Researcher: The target is a probable TetR family transcriptional regulator from Actinomycetes: MTREPKQDRSRVTRGHLLEVTIDCLAESGWGATTVSLVAQRAGVSRGATQHHFPTREDLITAALEVMFDARMEQARREATDLPTGEGRTEAVVSRLVDYYTGTLFKAALQVWTAAAADPELRARIVPLEERFGRVAHRTAVEHFGFDDADPVAHRLVQATLDLARGLGLADVLTDDSKRRAEIVRQWAAQLDAALPRSGELAEPRSGELVEPRSGELVEPRSGESVEPRSGESVEPRSLDVAVLD

The starting nanobody, numbered sequentially along its chain, is: QVQLVESGGGSVQAGGSLRLSCAASGSTSSIKMMGWFRQAPGKEREGVAALYRLSGITYYADSVKGRFTVSLDNAKNTVYLQMNSLKPEDTALYYCAAARKSWPDPLGTEPNDYWGQGTQVTVSA

A model of the two together, with the target as the first chain:
């Protein structure tokens, strides 16, 4: 039964369109996910959709941002359940990997692979990836309880995020959960062996926030930031959006 | 099959606060939206607050904006409704609901596939 866009459906909300977009990217891929398809699946007119998102790129960019924001909020809430001592490192690694094994990661992969071959799309996505990467790194450091001023810790957190993305990629086609869990356990043990904690991971004092230490920023001019070694060391953190899963 | 179980209702004086919980069990991975609805005596059921599960975006009825907050704990499959600055007109039976499809009016009742039994909230003047 075909429903026409009518008054009851003219109340299209921005959130509905973004939710449908994420599903379309994950289920149907980049090539099929057009403003027209999203409008059709959302049950609203193309014109109403374009009122919120004039272009396909506007729609996709907004979807990526909202996915990232939701994932960061979820990560903040889940931090209260982390162990305060033994097992914390493994729990954090496991959660990071879990973020890369769901619908949001599949959607982000579609965008990243498309952006790799499309200079105009890449120009829109790279700044987002850089921003998401900085926030994801800062959040991971806080949840682990490592001292990010230590260059070894800084690089190992970067490596952990890259590992999580790689394990998520390996999970796209087949369920790899047993192998993934063993890798997580081993990697967490290596992190614990390599990184003495900065002070104890005591419970936060009453009223203490998890928020990063300010707008002072994980964007330091350290040689690690966005400096490409061979044009790839900054590697678009193209997969950081999947953490929003 | 999804089951929704609400808790946290009760009686409170105007200006008070309550926090409702709704635990979802069963085949919850298919759920795209969750929300809170209410029905006062002699009135139709109306949407109060809802969220989209993937994006986390929330929506509120105008009558509760700024006073109520909906949130979701995906690990526990539990949706919450924090109700502050309660008024006598908030008195109602509050229902948790869930939908397998995203819908353009997240506060609409029709798209929801699963409903809880309801928990009573009574706000005295």
């Amino acid at each position: 039964m075909t429903r026409e866009p009518k008054q009851d459906r003219s109340r299209v909300t921005r959130g509905h369109l973004l939710e449908v977009t994420i599903d379309c990217l994950a289920e149907s891929g980049w090539g099929a996910t057009t403003v027209s398809l999203v409008a059709q699946r959302a049950g609203v007119s193309r014109g109403a959709t374009q009122h919120h998102f004039p272009t396909r790129e506007d729609l996709i960019t907004a979807a990526l941002e909202v996915m990232f924001d939701a994932r960061m909020e979820q990560a903040r809430r889940e931090a209260t359940d982390l162990p305060t001592g033994e097992g914390r490192t493994e729990a954090v690694v496991s959660r990071l990997v879990d973020y890369y094994t769901g619908t949001l990661f599949k959607a982000a992969l579609q965008v990243w692979t498309a952006a790799a071959a499309d200079p105009e799309l890449r120009a829109r996505i790279v700044p987002l990836e850089e921003r998401f990467g900085r926030v994801a790194h800062r959040t991971a450091v806080e949840h682990f309880g490592f001292d990010d001023a230590d260059p070894v810790a800084h690089r190992l957190v970067q490596a952990t995020l890259d590992l999580a993305r790689g394990l998520g990629l390996a999970d796209v086609l087949t369920d790899d959960s047993k192998r993934r869990a063993e890798i997580v356990r081993q990697w967490a043990a290596q992190l614990d062996a390599a990184l003495p904690r900065s002070g104890e991971l005591a419970e936060p004092r009453s009223g203490e926030l998890v928020e990063p230490r300010s707008g002072e920023l994980v964007e330091p001019r350290s040689g690690e930031s966005v400096e490409p070694r061979s044009g790839e060391s900054v590697e678009p953190r193209s997969l950081d959006v999947a953490v929003l899963d | 099959q999804v089951q929704l179980v609400e808790s946290g209702g009760g009686s409170v004086q105007a200006g008070g606060s309550l926090r409702l919980s709704c635990a979802a069990s069963g085949s919850t991975s298919s759920i795209k939206m969750m929300g809170w609805f209410r029905q006062a005596p002699g009135k139709e059921r109306e949407g109060v607050a809802a969220l989209y599960r993937l994006s986390g975006i929330t929506y509120y009825a105008d009558s509760v904006k700024g006073r109520f907050t909906v949130s979701l704990d995906n690990a526990k499959n539990t949706v919450y409704l924090q109700m502050n600055s309660l008024k006598p007109e908030d008195t109602a039976l509050y229902y948790c609901a869930a939908a397998r499809k995203s819908w353009p009016d997240p506060l609409g009742t029709e798209p929801n596939d699963y409903w809880g039994q309801g928990t009573q909230v009574t706000v005295s003047a």

Modeller: All structures and binding effects here are computed predictions, not laboratory measurements.

Researcher: How does W103S affect recognition of the target?

Modeller: Predicted recognition improves, so this becomes the running best. The binder's Trp103, in CDR3, only grazes target His16, and serine does the same. The contacts don't explain the gain, though the large ring may be bulk this loop accommodates poorly.

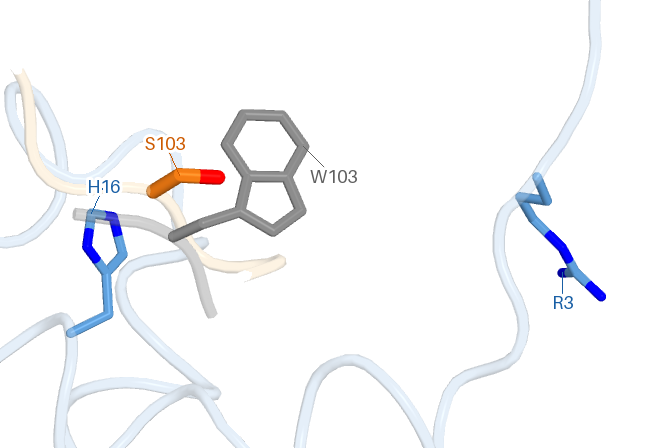
W103S near target Arg3 and His16, with the old side chain gray, the new one orange and target residues blue. Dashes in these pictures mark polar contacts in a single prediction; only those that persist from model to model count as bonds in the text.

Researcher: Is Y52F+P104R going to bind worse?

Modeller: No, it is predicted to bind better, and both mutations carry forward. In CDR2, Phe52 lies against target Gly15, His16 and Glu19, as tyrosine does. In CDR3, Arg104 keeps proline's contact with His16 but also reaches target Val44 and hydrogen-bonds to the Gly43 backbone. That longer reach plausibly helps, although the two effects can't be separated.

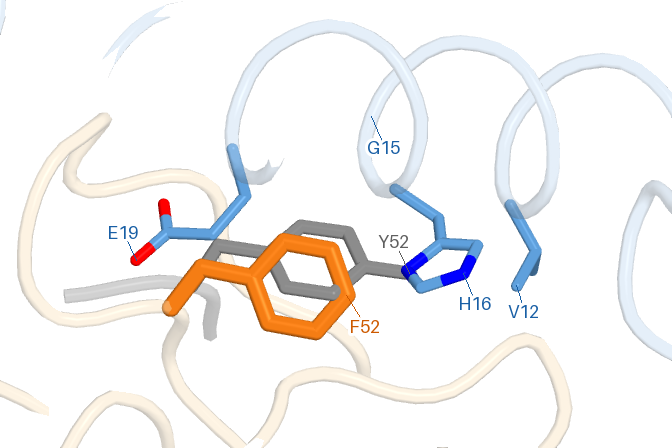
Y52F with target Val12, Gly15, His16 and Glu19.

Researcher: Does L54R+I57Q+Y59F+N112F retain, exceed or fall short of the running best's binding?

Modeller: It exceeds it in the predictions, and all four are kept. In CDR2, Leu54 sits against target Glu19 and Asp23 without complementing their charge. Arg54 forms salt bridges with both, hydrogen-bonds to target Thr103, and rests against Ile22 and Met67. Gln57 trades isoleucine's nonpolar contacts for a hydrogen bond to the target's Arg11 backbone. Phe59 covers target Arg11 and Val12 as before, while Phe112 in CDR3 makes no lasting contact. The charge pairing is an attractive explanation, but this round doesn't isolate it.

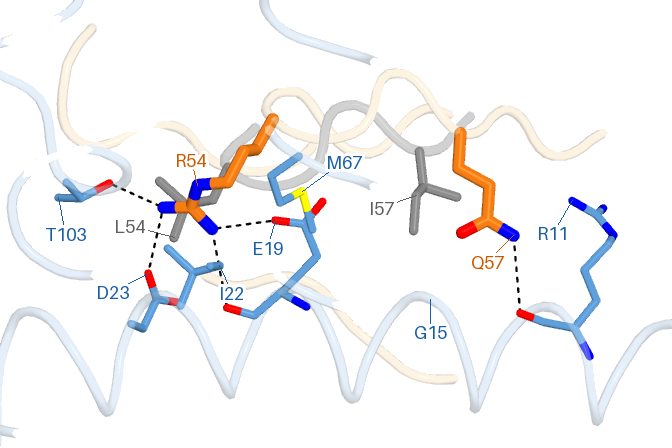
L54R and I57Q with target Arg11, Glu19, Ile22, Asp23, Met67 and Thr103.

Researcher: What happens to binding with T58L+F59M+S103N+R104Y?

Modeller: It likely drops sharply, so the running best stands. In that design, binder Thr58 and Phe59 hold target Arg11 and Val12, while Ser103 and Arg104 hold His16 and the Gly43–Val44 loop. Altering both patches leaves no reliable placement, so I can't describe new contacts or blame one mutation.

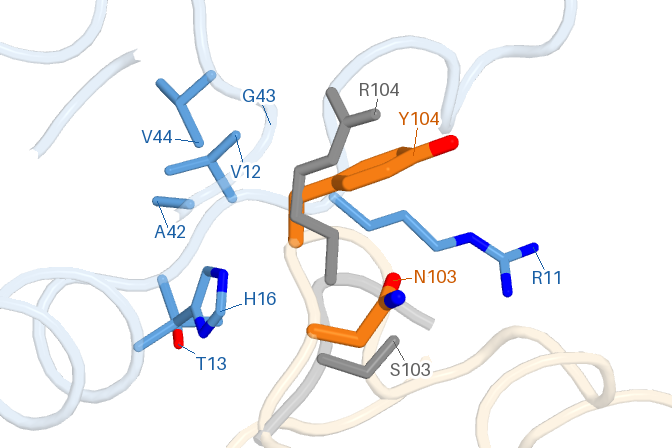
R104Y and S103N with target His16, Gly43 and Val44.

Researcher: Briefly, what is the expected effect of Q57I+F59Y+S103W+R104Q?

Modeller: It is expected to diminish binding greatly. The binder's Ile57 cannot make glutamine's hydrogen bond to target Arg11, and Tyr59 touches Val12 but no longer Arg11. Gln104 keeps the bond to target Gly43 yet loses Val44, while Trp103 keeps the backbone bond to His16. Several small losses may add up.

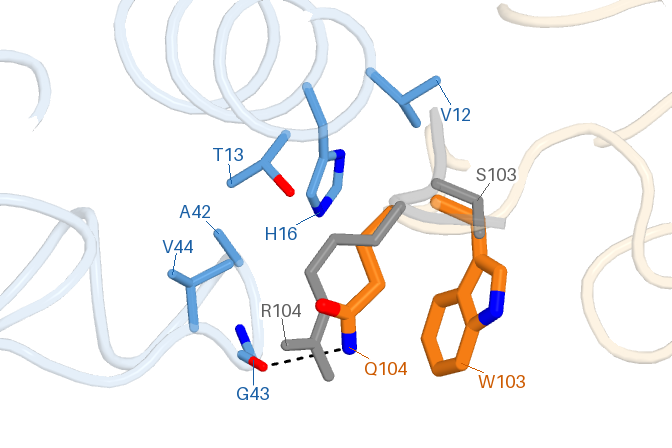
R104Q and S103W with target His16, Gly43 and Val44.

Researcher: How does R54T+S55V+S102G+P106F affect recognition?

Modeller: Predicted recognition suffers badly. The mutations remove the binder's Arg54 salt bridges and the serine hydroxyls that bond to target Glu19 and His16. The nanobody moves to another surface, with Thr54 and Val55 near target Arg138 and Glu142, and Phe106 against Thr84 and Arg88 instead of Val12. This suggests the lost polar contacts help specify the original site.

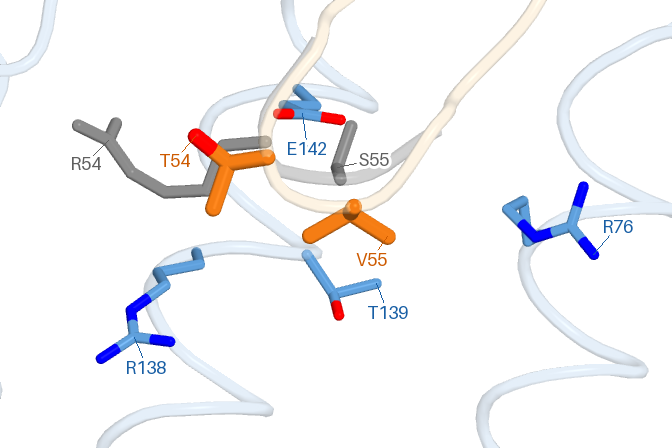
R54T and S55V with target Arg138, Thr139 and Glu142, the old binder laid onto the new pose.

Researcher: Will R54G+T58H+F59V+L107I bind worse?

Modeller: Yes, it is predicted to be far worse, with no dependable binding pose. Glycine removes the binder side chain bridging target Glu19 and Asp23, and valine removes the ring covering Arg11 and Val12. Either could matter, as could the mutations at Thr58 or at Leu107, which has no steady target contact.

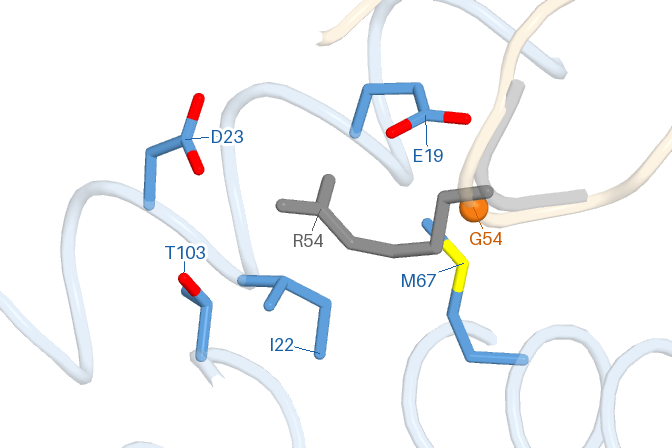
R54G with target Glu19, Ile22, Asp23, Met67 and Thr103.

Researcher: Does R54L+S102A+R104T+L107W match, beat or trail the running best?

Modeller: Its predicted binding trails by a wide margin, and the pose shifts. The binder's Leu54 touches target Glu19 and Ile22 but forms no salt bridges. Ala102 loses the hydrogen bond to His16, Thr104 no longer reaches Gly43 or Val44, and Trp107 adds no stable contact. Polar anchors disappear from both loops, which probably explains the decline.

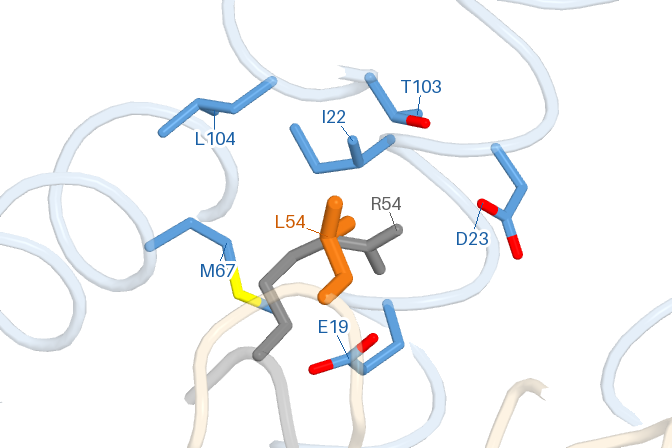
R54L with target Glu19, Ile22, Asp23 and Met67.

Researcher: What happens to binding with Q57D+S102H?

Modeller: It likely falls a long way. The binder's Asp57 loses the bond to the target's Arg11 backbone; unlike glutamine, aspartate has no side-chain donor for a carbonyl. His102 bonds to target Asp23 instead of His16, and that exchange does not rescue the pair.

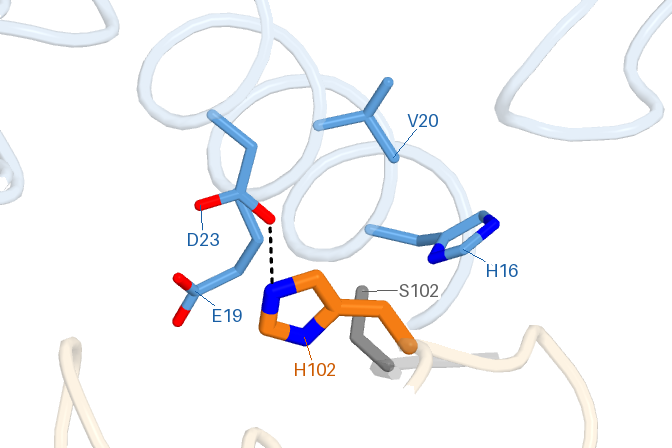
S102H with target His16, Glu19, Val20 and Asp23.

Researcher: What is the expected effect of R54Y?

Modeller: It is expected to diminish binding. The binder's Tyr54 still lies against target Ile22 and Met67 and makes a backbone hydrogen bond with Glu19, but both salt bridges vanish. The pose shifts, and binder Lys65 loses its pairing with target Asp8. This single mutation suggests that filling the space cannot replace arginine's charge.

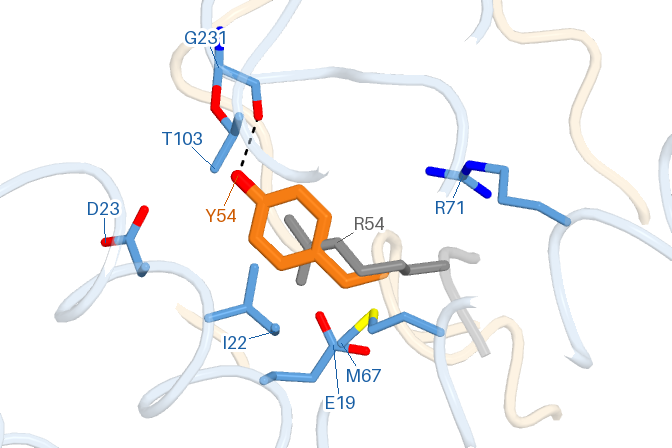
R54Y with target Glu19, Ile22, Asp23, Met67 and Thr103.

Researcher: And how is recognition affected by R54L+F59Y?

Modeller: Predicted recognition suffers heavily. The binder's Leu54 retains only the nonpolar contacts with target Ile22 and Met67. Tyr59 covers Arg11 and Val12 as phenylalanine does, though nearby Gln57 loses its hydrogen bond. The missing charge is the likelier cause, but the added hydroxyl may contribute.

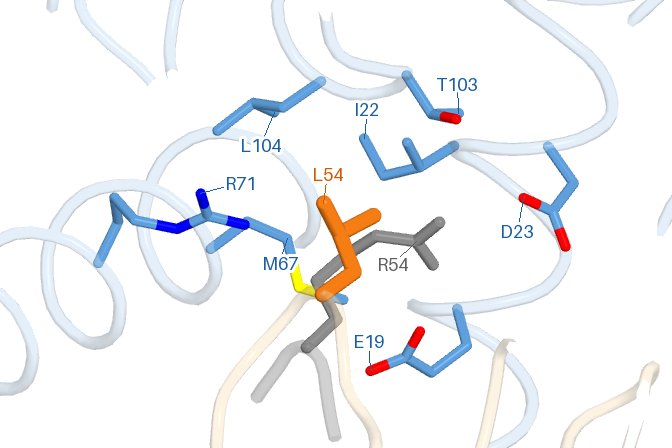
R54L with target Glu19, Ile22, Asp23 and Met67.

Researcher: Is S103W going to bind worse?

Modeller: Yes, much worse in the predictions. The binder's Ser103 makes a backbone hydrogen bond to target His16, whereas tryptophan merely brushes that residue, and neighbouring Arg104 loses Val44. Together with the first round, this suggests that a small side chain lets CDR3 settle against the target.

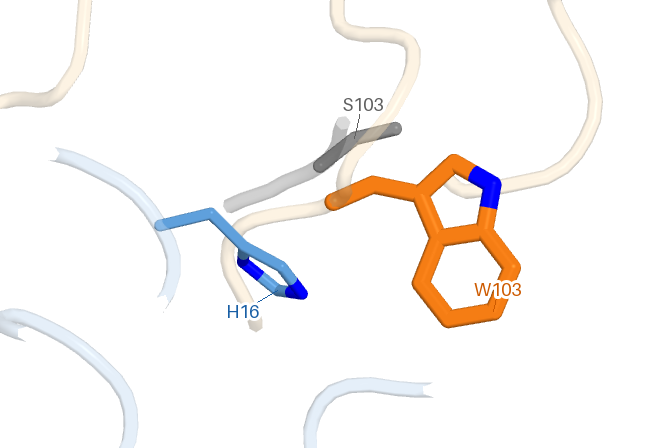
S103W with target His16.

Researcher: Does S102N retain, exceed or fall short of the running best's binding?

Modeller: It is predicted to fall far short. The binder's Asn102 bonds to target Glu19 instead of His16. Binder Ser103 also loses its bond to His16, and Lys32 its packing against target Asp23. Being polar is apparently not enough here, and serine's short reach may be what positions the loop.

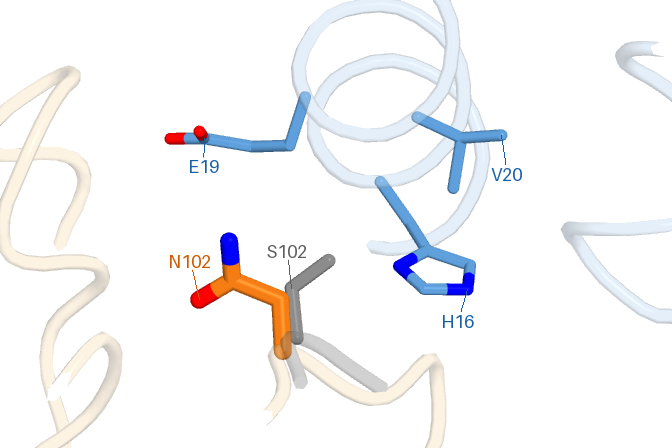
S102N with target His16, Glu19 and Val20.

Researcher: What happens to binding with S29D+R54K+S55D+S103W?

Modeller: It likely goes down steeply, and no trustworthy pose emerges. Binder position 29, in CDR1, has no steady contact to lose. Lys54 preserves the charge but offers fewer hydrogen-bond donors, while Asp55 would put a negative charge beside target Glu19. Trp103 is already unfavourable alone, so lysine can't be judged separately.

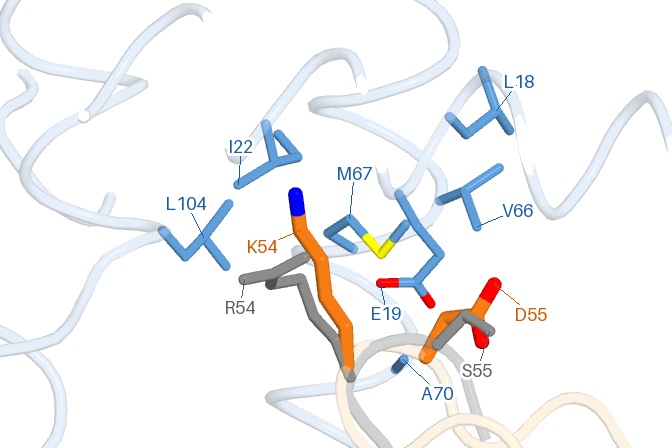
R54K and S55D with target Glu19, Ile22 and Met67, the variant laid onto the earlier design's pose.

Researcher: Which design is best overall?

Modeller: The one from round three, carrying Y52F+L54R+I57Q+Y59F+W103S+P104R+N112F. It is predicted to bind far better than the start, with a confidently modelled interface.

Its sequence is: QVQLVESGGGSVQAGGSLRLSCAASGSTSSIKMMGWFRQAPGKEREGVAALFRRSGQTFYADSVKGRFTVSLDNAKNTVYLQMNSLKPEDTALYYCAAARKSSRDPLGTEPFDYWGQGTQVTVSA

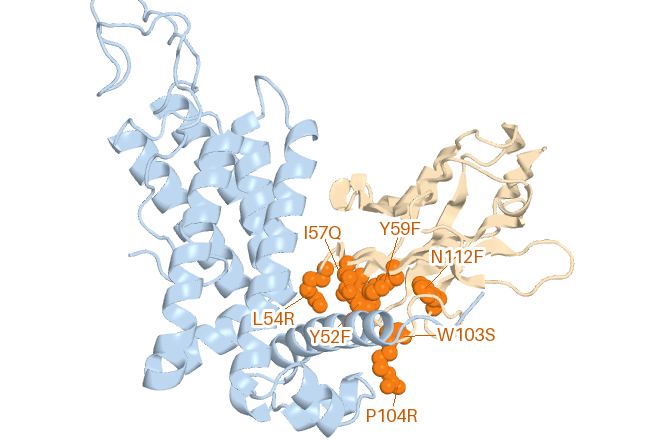
The final complex, with the target pale blue, the binder pale orange and side chains that differ from the start as orange spheres.

Researcher: What does this target want from a binder?

Modeller: The predictions favor positive charge facing target Glu19 and Asp23. Binder Arg54 bridges both while lying against Ile22 and Met67, supported by Lys32 at Asp23 and Ser55 at Glu19. In CDR3 they favor small serines at 102 and 103, bonding to target His16, followed by a long arginine reaching Gly43 and Val44.

With less direct evidence, they favor phenylalanines at binder positions 52 and 59 against the target helix, and a hydrogen-bond donor at 57 for the Arg11 backbone. They argue against uncharged replacements for Arg54, tryptophan at 103, larger side chains at 102 and, more tentatively, aspartate at 55 or 57.